Interviewer: The target is the bacterial UPF0235 protein SAMN05421795_102169: MSGMKKGALADLAQPGTRLEVRVTPKASRNAVTPPDETGTIRVQVTVMPEDGKANAAVTKLLAKALGVAPGRLRLIRGQTARDKLFEIE

The starting design is a 65-residue minibinder: SWNFEGYTIVIKRAIRLTPNRFEVLQRIEKGGKKLNFTLMIDAKDMYEVRRKIEAYVRRIGPELF

Co-folded model of the target and the binder:
Amino acid sequence: MSGMKKGALADLAQPGTRLEVRVTPKASRNAVTPPDETGTIRVQVTVMPEDGKANAAVTKLLAKALGVAPGRLRLIRGQTARDKLFEIE
Amino acid sequence: SWNFEGYTIVIKRAIRLTPNRFEVLQRIEKGGKKLNFTLMIDAKDMYEVRRKIEAYVRRIGPELF
């Protein structure tokens, strides 16, 4: 079963918060992993690592975990990298 | 780092952006779990920064840890 839960990260969804995310493309499932021993939020997407499609998929999954509309997330760093920085507006 | 209400708070980086605002990367730890995140904190000094981080941790900690 996916480890993702709607609103699992909702308390982080305050304007101005920035979250570091590690993305795994071409994964077997779409998932957002809650905090663990590494301190980085992990996002798995099934899409190929083609620029715009992977970023859009990550944004939708992260928004779901945060309980916010995708439009409130801005990718501010890592447009072409697996380590991404998102800001909540 | 310091302990606050069972959490360990580590400021990994703090950058003064203006006289009254910091960009702060912190790590919050409890029970072997960690979360790194950056806050934009309105504060005149690091004393205020730490207090505002504590308030934030009190709000998010019970749900996440």
């Amino acid at each position: 079963m996916s480890g993702m839960k709607k609103g699992a990260l909702a308390d982080l969804a305050q304007p101005g918060t920035r979250l570091e995310v590690r993305v795994t493309p071409k994964a077997s499932r779409n998932a957002v992993t809650p905090p663990d021993e590494t301190g980085t939020i992990r996002v798995q997407v099934t899409v190929m690592p083609e620029d715009g499609k992977a970023n859009a998929a990550v944004t939708k999954l992260l928004a779901k975990a945060l309980g916010v509309a995708p439009g409130r997330l801005r990718l501010i760093r890592g447009q072409t990298a697996r380590d991404k920085l998102f800001e909540i507006e | 780092s310091w302990n606050f209400e069972g959490y360990t708070i580590v400021i990994k980086r703090a950058i003064r952006l203006t006289p009254n605002r910091f960009e702060v990367l912190q790590r919050i730890e409890k029970g072997g779990k960690k979360l790194n995140f950056t806050l934009m904190i309105d504060a005149k000094d690091m004393y205020e920064v730490r207090r505002k981080i504590e308030a934030y941790v009190r709000r998010i900690g019970p749900e996440l840890f």

Where do they meet?

Designer: The binder's fourth strand makes backbone hydrogen bonds with target Arg18, Asp36 and Gly39, while its helix lies against target Asp11, Leu12 and Gln14. All structures and outcomes here are computed predictions that only experiments could confirm.

Interviewer: The first round changes binder asparagine 36 to tyrosine. What happens?

Designer: Asn36, on the fourth strand, touches target Gly39 and hydrogen-bonds to its backbone. The variant scores below the start, which remains the incumbent. No reliable pose emerges; perhaps the ring is too bulky here.

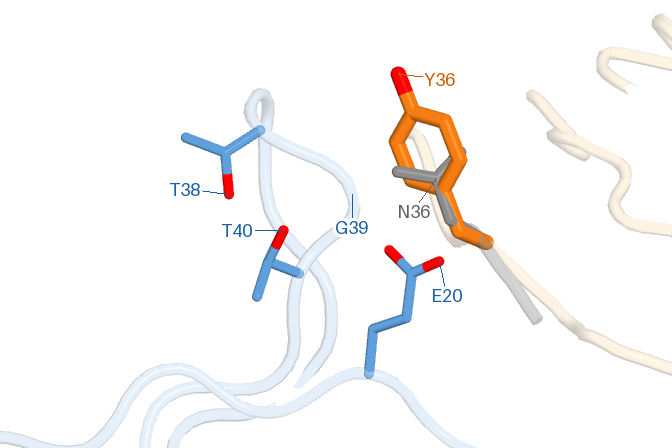
Asparagine 36 to tyrosine is overlaid on the earlier pose near target Gly39, with the old side chain gray, the new orange and target residues blue. Each close-up shows one of several predicted models, with close polar atoms joined by dashes; the description keeps to bonds found in a majority of the models.

Interviewer: What about glutamate 63 to lysine with leucine 64 to isoleucine?

Designer: On the helix, Glu63 sits against the similarly charged target Asp11, and Leu64 touches target Leu12. The pair scores far above the start and becomes the incumbent. Lys63 forms a salt bridge with Asp11, and Ile64 reaches target Leu9, Leu12 and Pro35. Turning repulsion into attraction plausibly helps, though this round cannot separate the mutations.

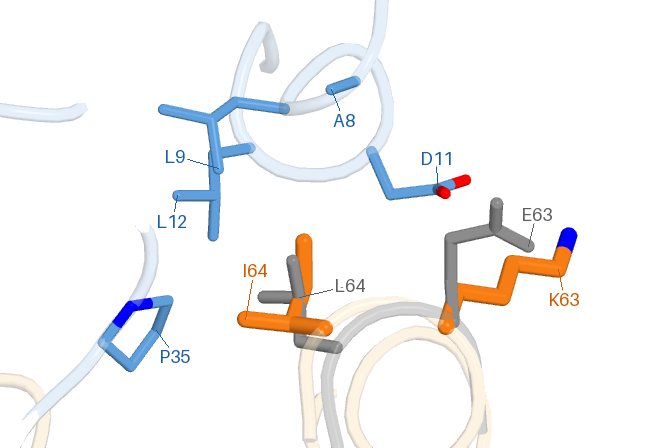
Glutamate 63 to lysine and leucine 64 to isoleucine appear beside target Leu9, Asp11, Leu12 and Pro35.

Interviewer: And glutamate 23 to aspartate with lysine 33 to glutamate?

Designer: Glu23, on the third strand, makes a salt bridge with target Arg18; Lys33, on the fourth, touches target Pro35. This scores far below the incumbent, with no dependable placement. A shorter acid may miss Arg18, or target Asp36 may repel the new glutamate.

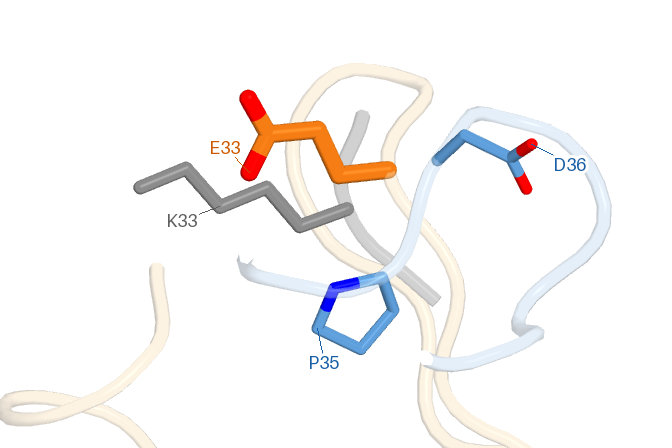
Lysine 33 to glutamate is shown with target Pro35 and Asp36.

Interviewer: How does tyrosine 56 to phenylalanine fare?

Designer: Tyr56, on the helix, only grazes target Asp11, Leu12 and Gln14. Phenylalanine scores above the incumbent and is kept. It rests against Asp11 and Leu12, so losing the hydroxyl may let the ring settle closer. Binder Arg59 gains a salt bridge to Asp11, and target Leu12 exchanges contact with binder Leu35 and Ile64 for binder Phe37.

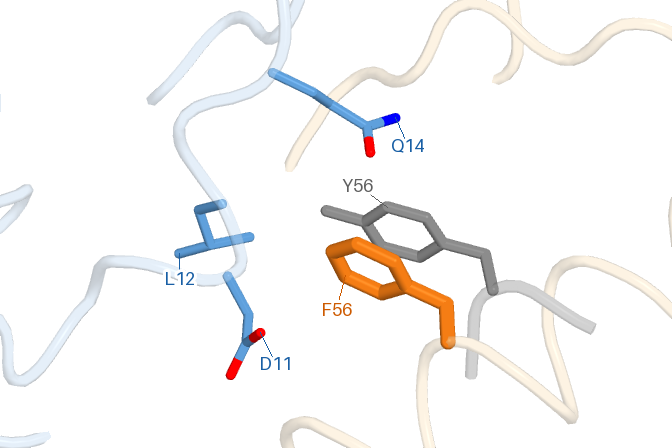
Tyrosine 56 to phenylalanine appears with target Asp11, Leu12 and Gln14.

Interviewer: What if we revert isoleucine 64 to leucine?

Designer: Ile64 now touches target Leu9 and Pro35. The reversion scores about level with the incumbent, so isoleucine stays. Leucine keeps only the Pro35 contact, apparently enough, which suggests that Lys63 matters more in the earlier pair.

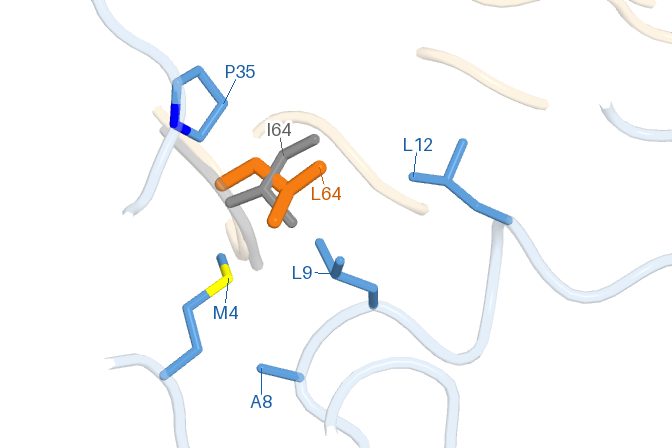
Isoleucine 64 to leucine is drawn near target Leu9, Leu12 and Pro35.

Interviewer: Next, glutamate 23 to leucine with leucine 39 to phenylalanine?

Designer: Glu23 pairs with target Arg18, and Leu39, on the fourth strand, touches target Gln14. Together the mutations score far below the incumbent. The pose is uncertain, and either the lost charge or the larger ring could be responsible.

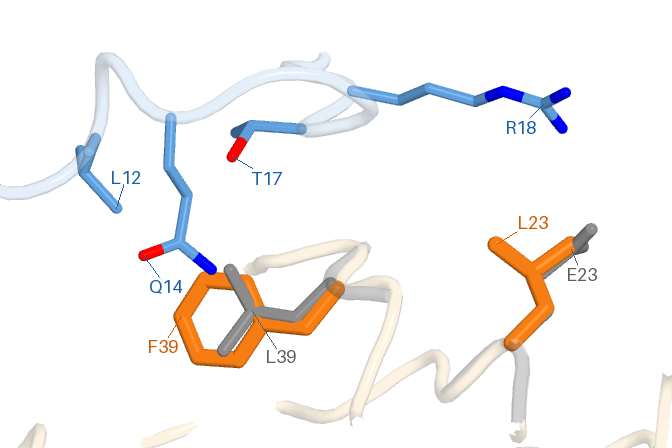
Glutamate 23 to leucine and leucine 39 to phenylalanine are overlaid on the earlier pose near target Gln14 and Arg18.

Interviewer: And glutamate 23 to tryptophan alone?

Designer: This replaces the same partner of target Arg18, and it scores far below the incumbent. No convincing complex is predicted. As a single mutation, it suggests that the salt bridge matters, although tryptophan's bulk may also interfere.

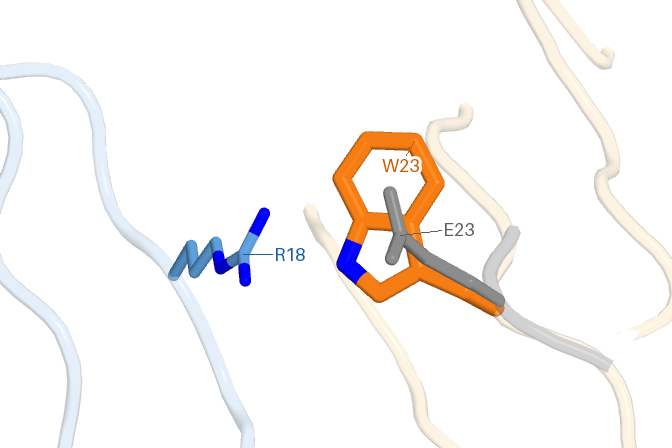
Glutamate 23 to tryptophan is overlaid on the earlier pose beside target Arg18.

Interviewer: What does lysine 34 to valine do?

Designer: Lys34, on the fourth strand, shares a backbone hydrogen bond with target Asp36 and lies against target Glu37. Valine scores far below the incumbent. It touches only target Gly39. A long, positive side chain probably suits this acidic loop better than a short, branched one.

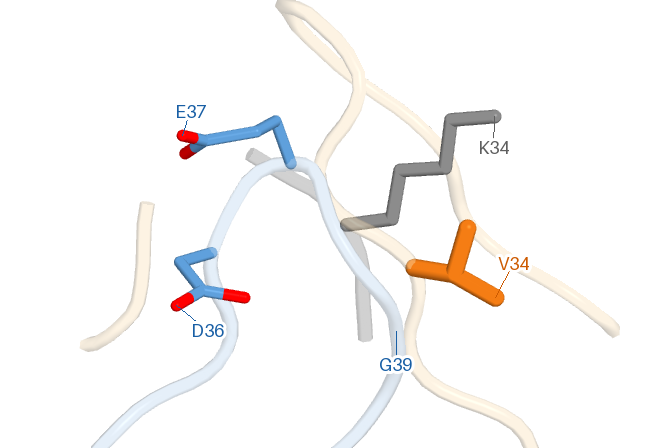
Lysine 34 to valine appears with target Asp36, Glu37 and Gly39.

Interviewer: Suppose lysine 34 to valine comes with threonine 38 to valine?

Designer: Lys34 holds that loop, while binder Thr38 lies against target Arg18, bonded backbone to backbone. The combination scores far below the incumbent and has no trustworthy pose. Val34 is already costly alone, so the effect of Val38 is unclear.

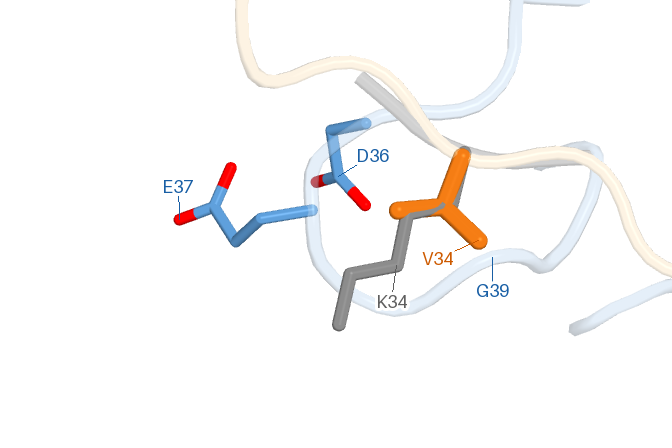
Lysine 34 to valine, from this pair, is shown near target Asp36, Glu37 and Gly39.

Interviewer: And lysine 34 to valine with leucine 35 to glutamate?

Designer: Beside Lys34 and its loop contacts, binder Leu35 touches target Ile41. Again the variant scores far below the incumbent, its position unresolved. A charge against isoleucine is probably unfavorable, but Val34 could explain the result by itself.

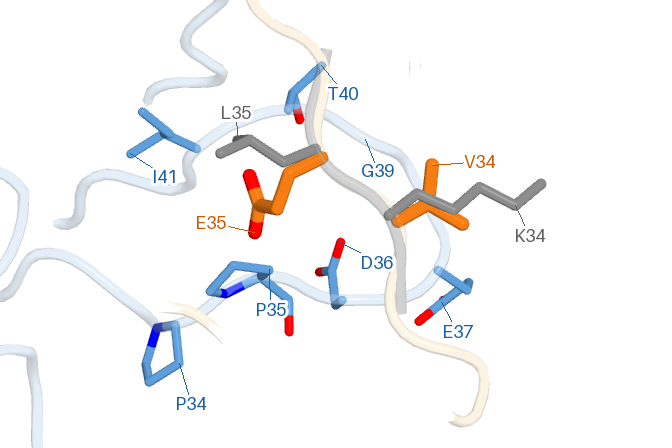
Lysine 34 to valine and leucine 35 to glutamate are overlaid on the earlier pose near target Asp36, Glu37 and Ile41.

Interviewer: How about threonine 38 to tyrosine?

Designer: Thr38 sits where the binder's strand pairs with target Arg18. With tyrosine there, the design scores far below the incumbent. It cannot be placed reliably; the large ring may crowd the paired strands.

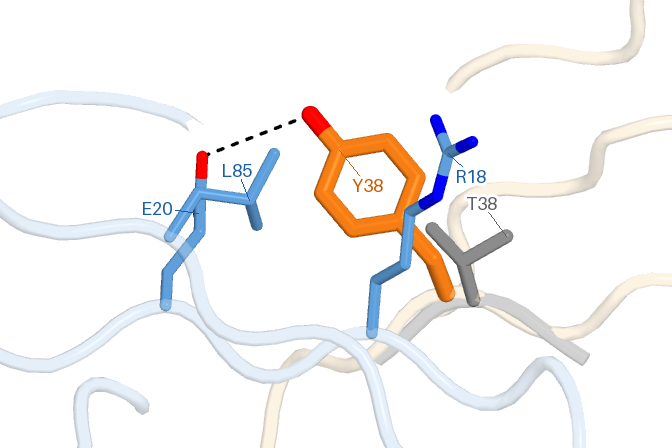
Threonine 38 to tyrosine is drawn with target Arg18, Glu20 and Leu85.

Interviewer: What comes of glutamate 23 to tryptophan with lysine 34 to tyrosine?

Designer: Glu23 engages target Arg18, and Lys34 target Asp36 and Glu37. This round scores below the incumbent. Trp23 finds no stable partner, Tyr34 meets target Gly39 and Thr40, and binder Asn36 moves its backbone bond from target Gly39 to Glu20. The strand seems to realign, which might explain a smaller drop than with Trp23 alone.

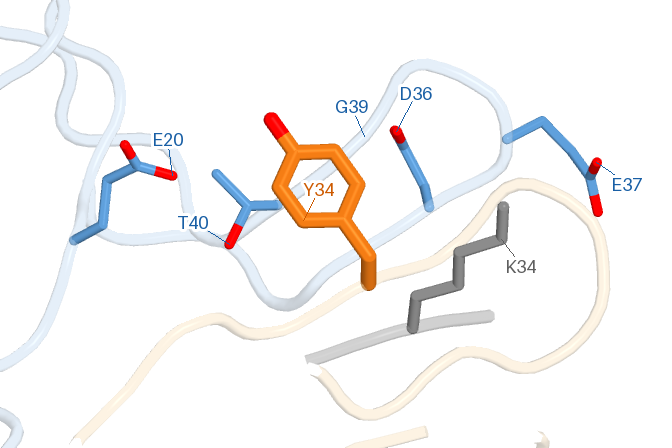
Lysine 34 to tyrosine appears near target Asp36, Glu37, Gly39 and Thr40.

Interviewer: And methionine 40 to arginine with phenylalanine 65 to aspartate?

Designer: Met40, on the fourth strand, rests on target Gly16, and the terminal Phe65 brushes target Pro35. The result scores far below the incumbent. Arg40 keeps the Gly16 contact and forms a salt bridge with target Glu87, but approaches the positive target Arg18. Asp65 makes no lasting contact. Repulsion or lost nonpolar surface may outweigh the new bridge.

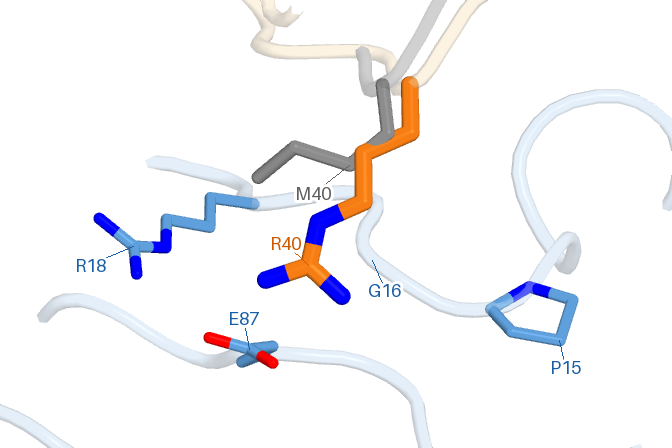
Methionine 40 to arginine is shown with target Gly16, Arg18 and Glu87.

Interviewer: What about leucine 25 to lysine with phenylalanine 56 to leucine?

Designer: Leu25, on the third strand, hardly reaches target Glu20; Phe56 lies against target Asp11 and Leu12. The pair scores above the incumbent and replaces it. Lys25 makes a salt bridge with Glu20, Leu56 preserves both contacts, and binder Ile60 picks up target Leu9. The added charge pair is a plausible reason, but neither mutation is tried alone.

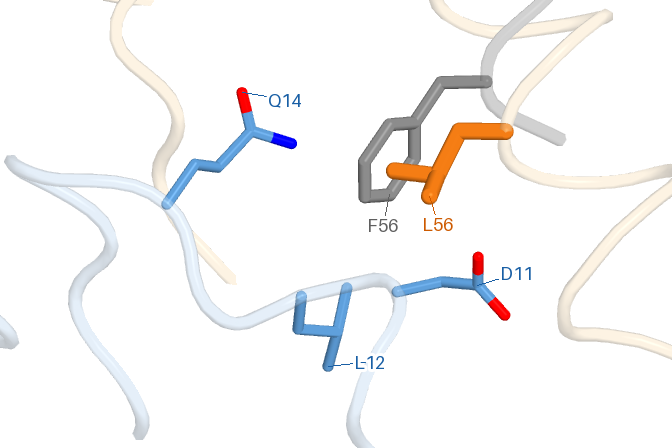
Phenylalanine 56 to leucine appears beside target Asp11, Leu12 and Gln14.

Interviewer: How does isoleucine 64 to arginine do?

Designer: Here Ile64 touches target Met4, Leu9 and Pro35. Arginine scores far below the incumbent, leaving no credible pose. This nonpolar patch accepts isoleucine or leucine, but probably accommodates a long, charged side chain poorly.

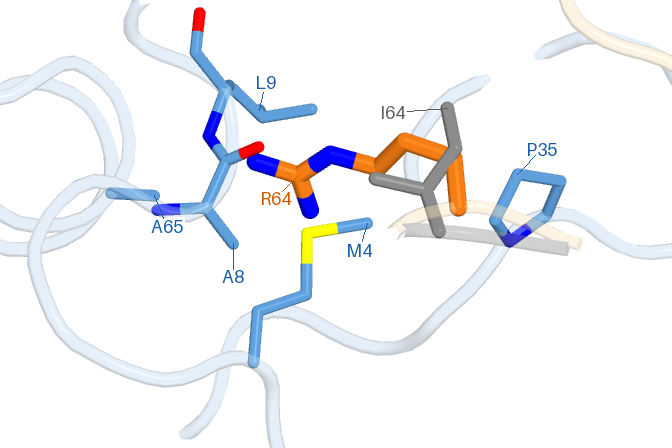
Isoleucine 64 to arginine is overlaid on the earlier pose near target Met4, Leu9 and Pro35.

Interviewer: And asparagine 36 to tyrosine with isoleucine 64 to threonine?

Designer: Asn36 pairs with target Gly39, and Ile64 covers that same patch. This variant scores far below the incumbent, with its placement in doubt. Tyr36 is unfavorable alone in the starting design, and the smaller, polar threonine may add to the cost.

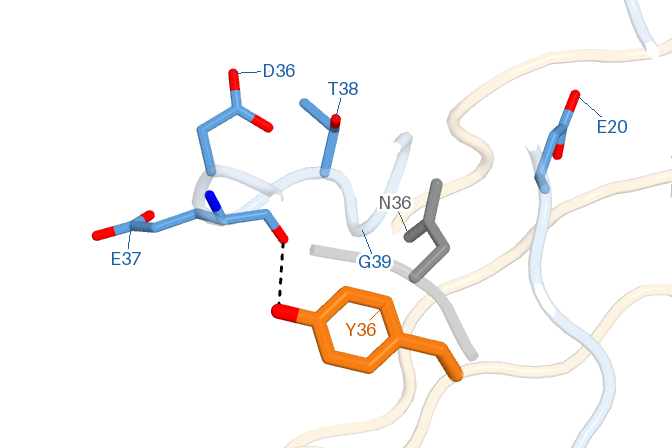
Asparagine 36 to tyrosine is drawn near target Glu20, Thr38 and Gly39.

Interviewer: Which design comes out best overall?

Designer: The one carrying leucine 25 to lysine, tyrosine 56 to leucine, glutamate 63 to lysine and leucine 64 to isoleucine. It scores far above the start, with a confidently predicted interface.

Its sequence is: SWNFEGYTIVIKRAIRLTPNRFEVKQRIEKGGKKLNFTLMIDAKDMYEVRRKIEALVRRIGPKIF

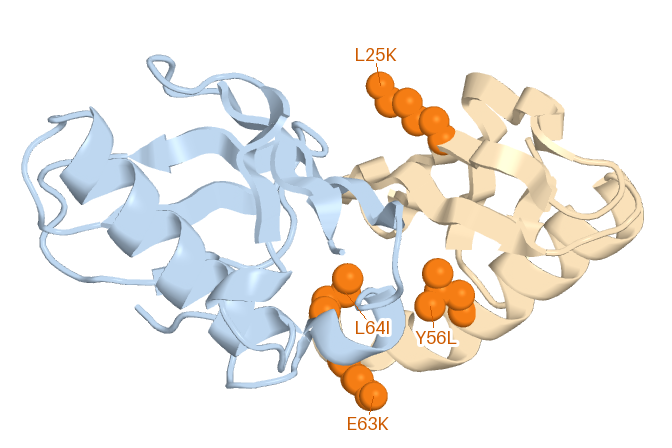
The whole final complex shows the target in pale blue and the binder in pale orange, with side chains that differ from the start as orange spheres.

Interviewer: So what does this target want from a binder?

Designer: The predictions favor a strand anchored by backbone bonds from binder Lys34, Asn36 and Thr38, with Leu35 against target Ile41. On the helix, they favor nonpolar side chains at 56, 60 and 64, covering the surface around target Leu9, Leu12 and Pro35. They also favor positive charges facing the target's acids: binder Arg59 and Lys63 at Asp11, and binder Lys25 at Glu20. Binder Glu23 is worth retaining, since every variant replacing it scores below its incumbent, although its bridge to target Arg18 is not among the final contacts.

The changes to avoid, on these predictions, are tyrosine at binder positions 36 or 38, valine at 34, arginine at 64 and, more tentatively, like charges beside target Asp11 or Arg18.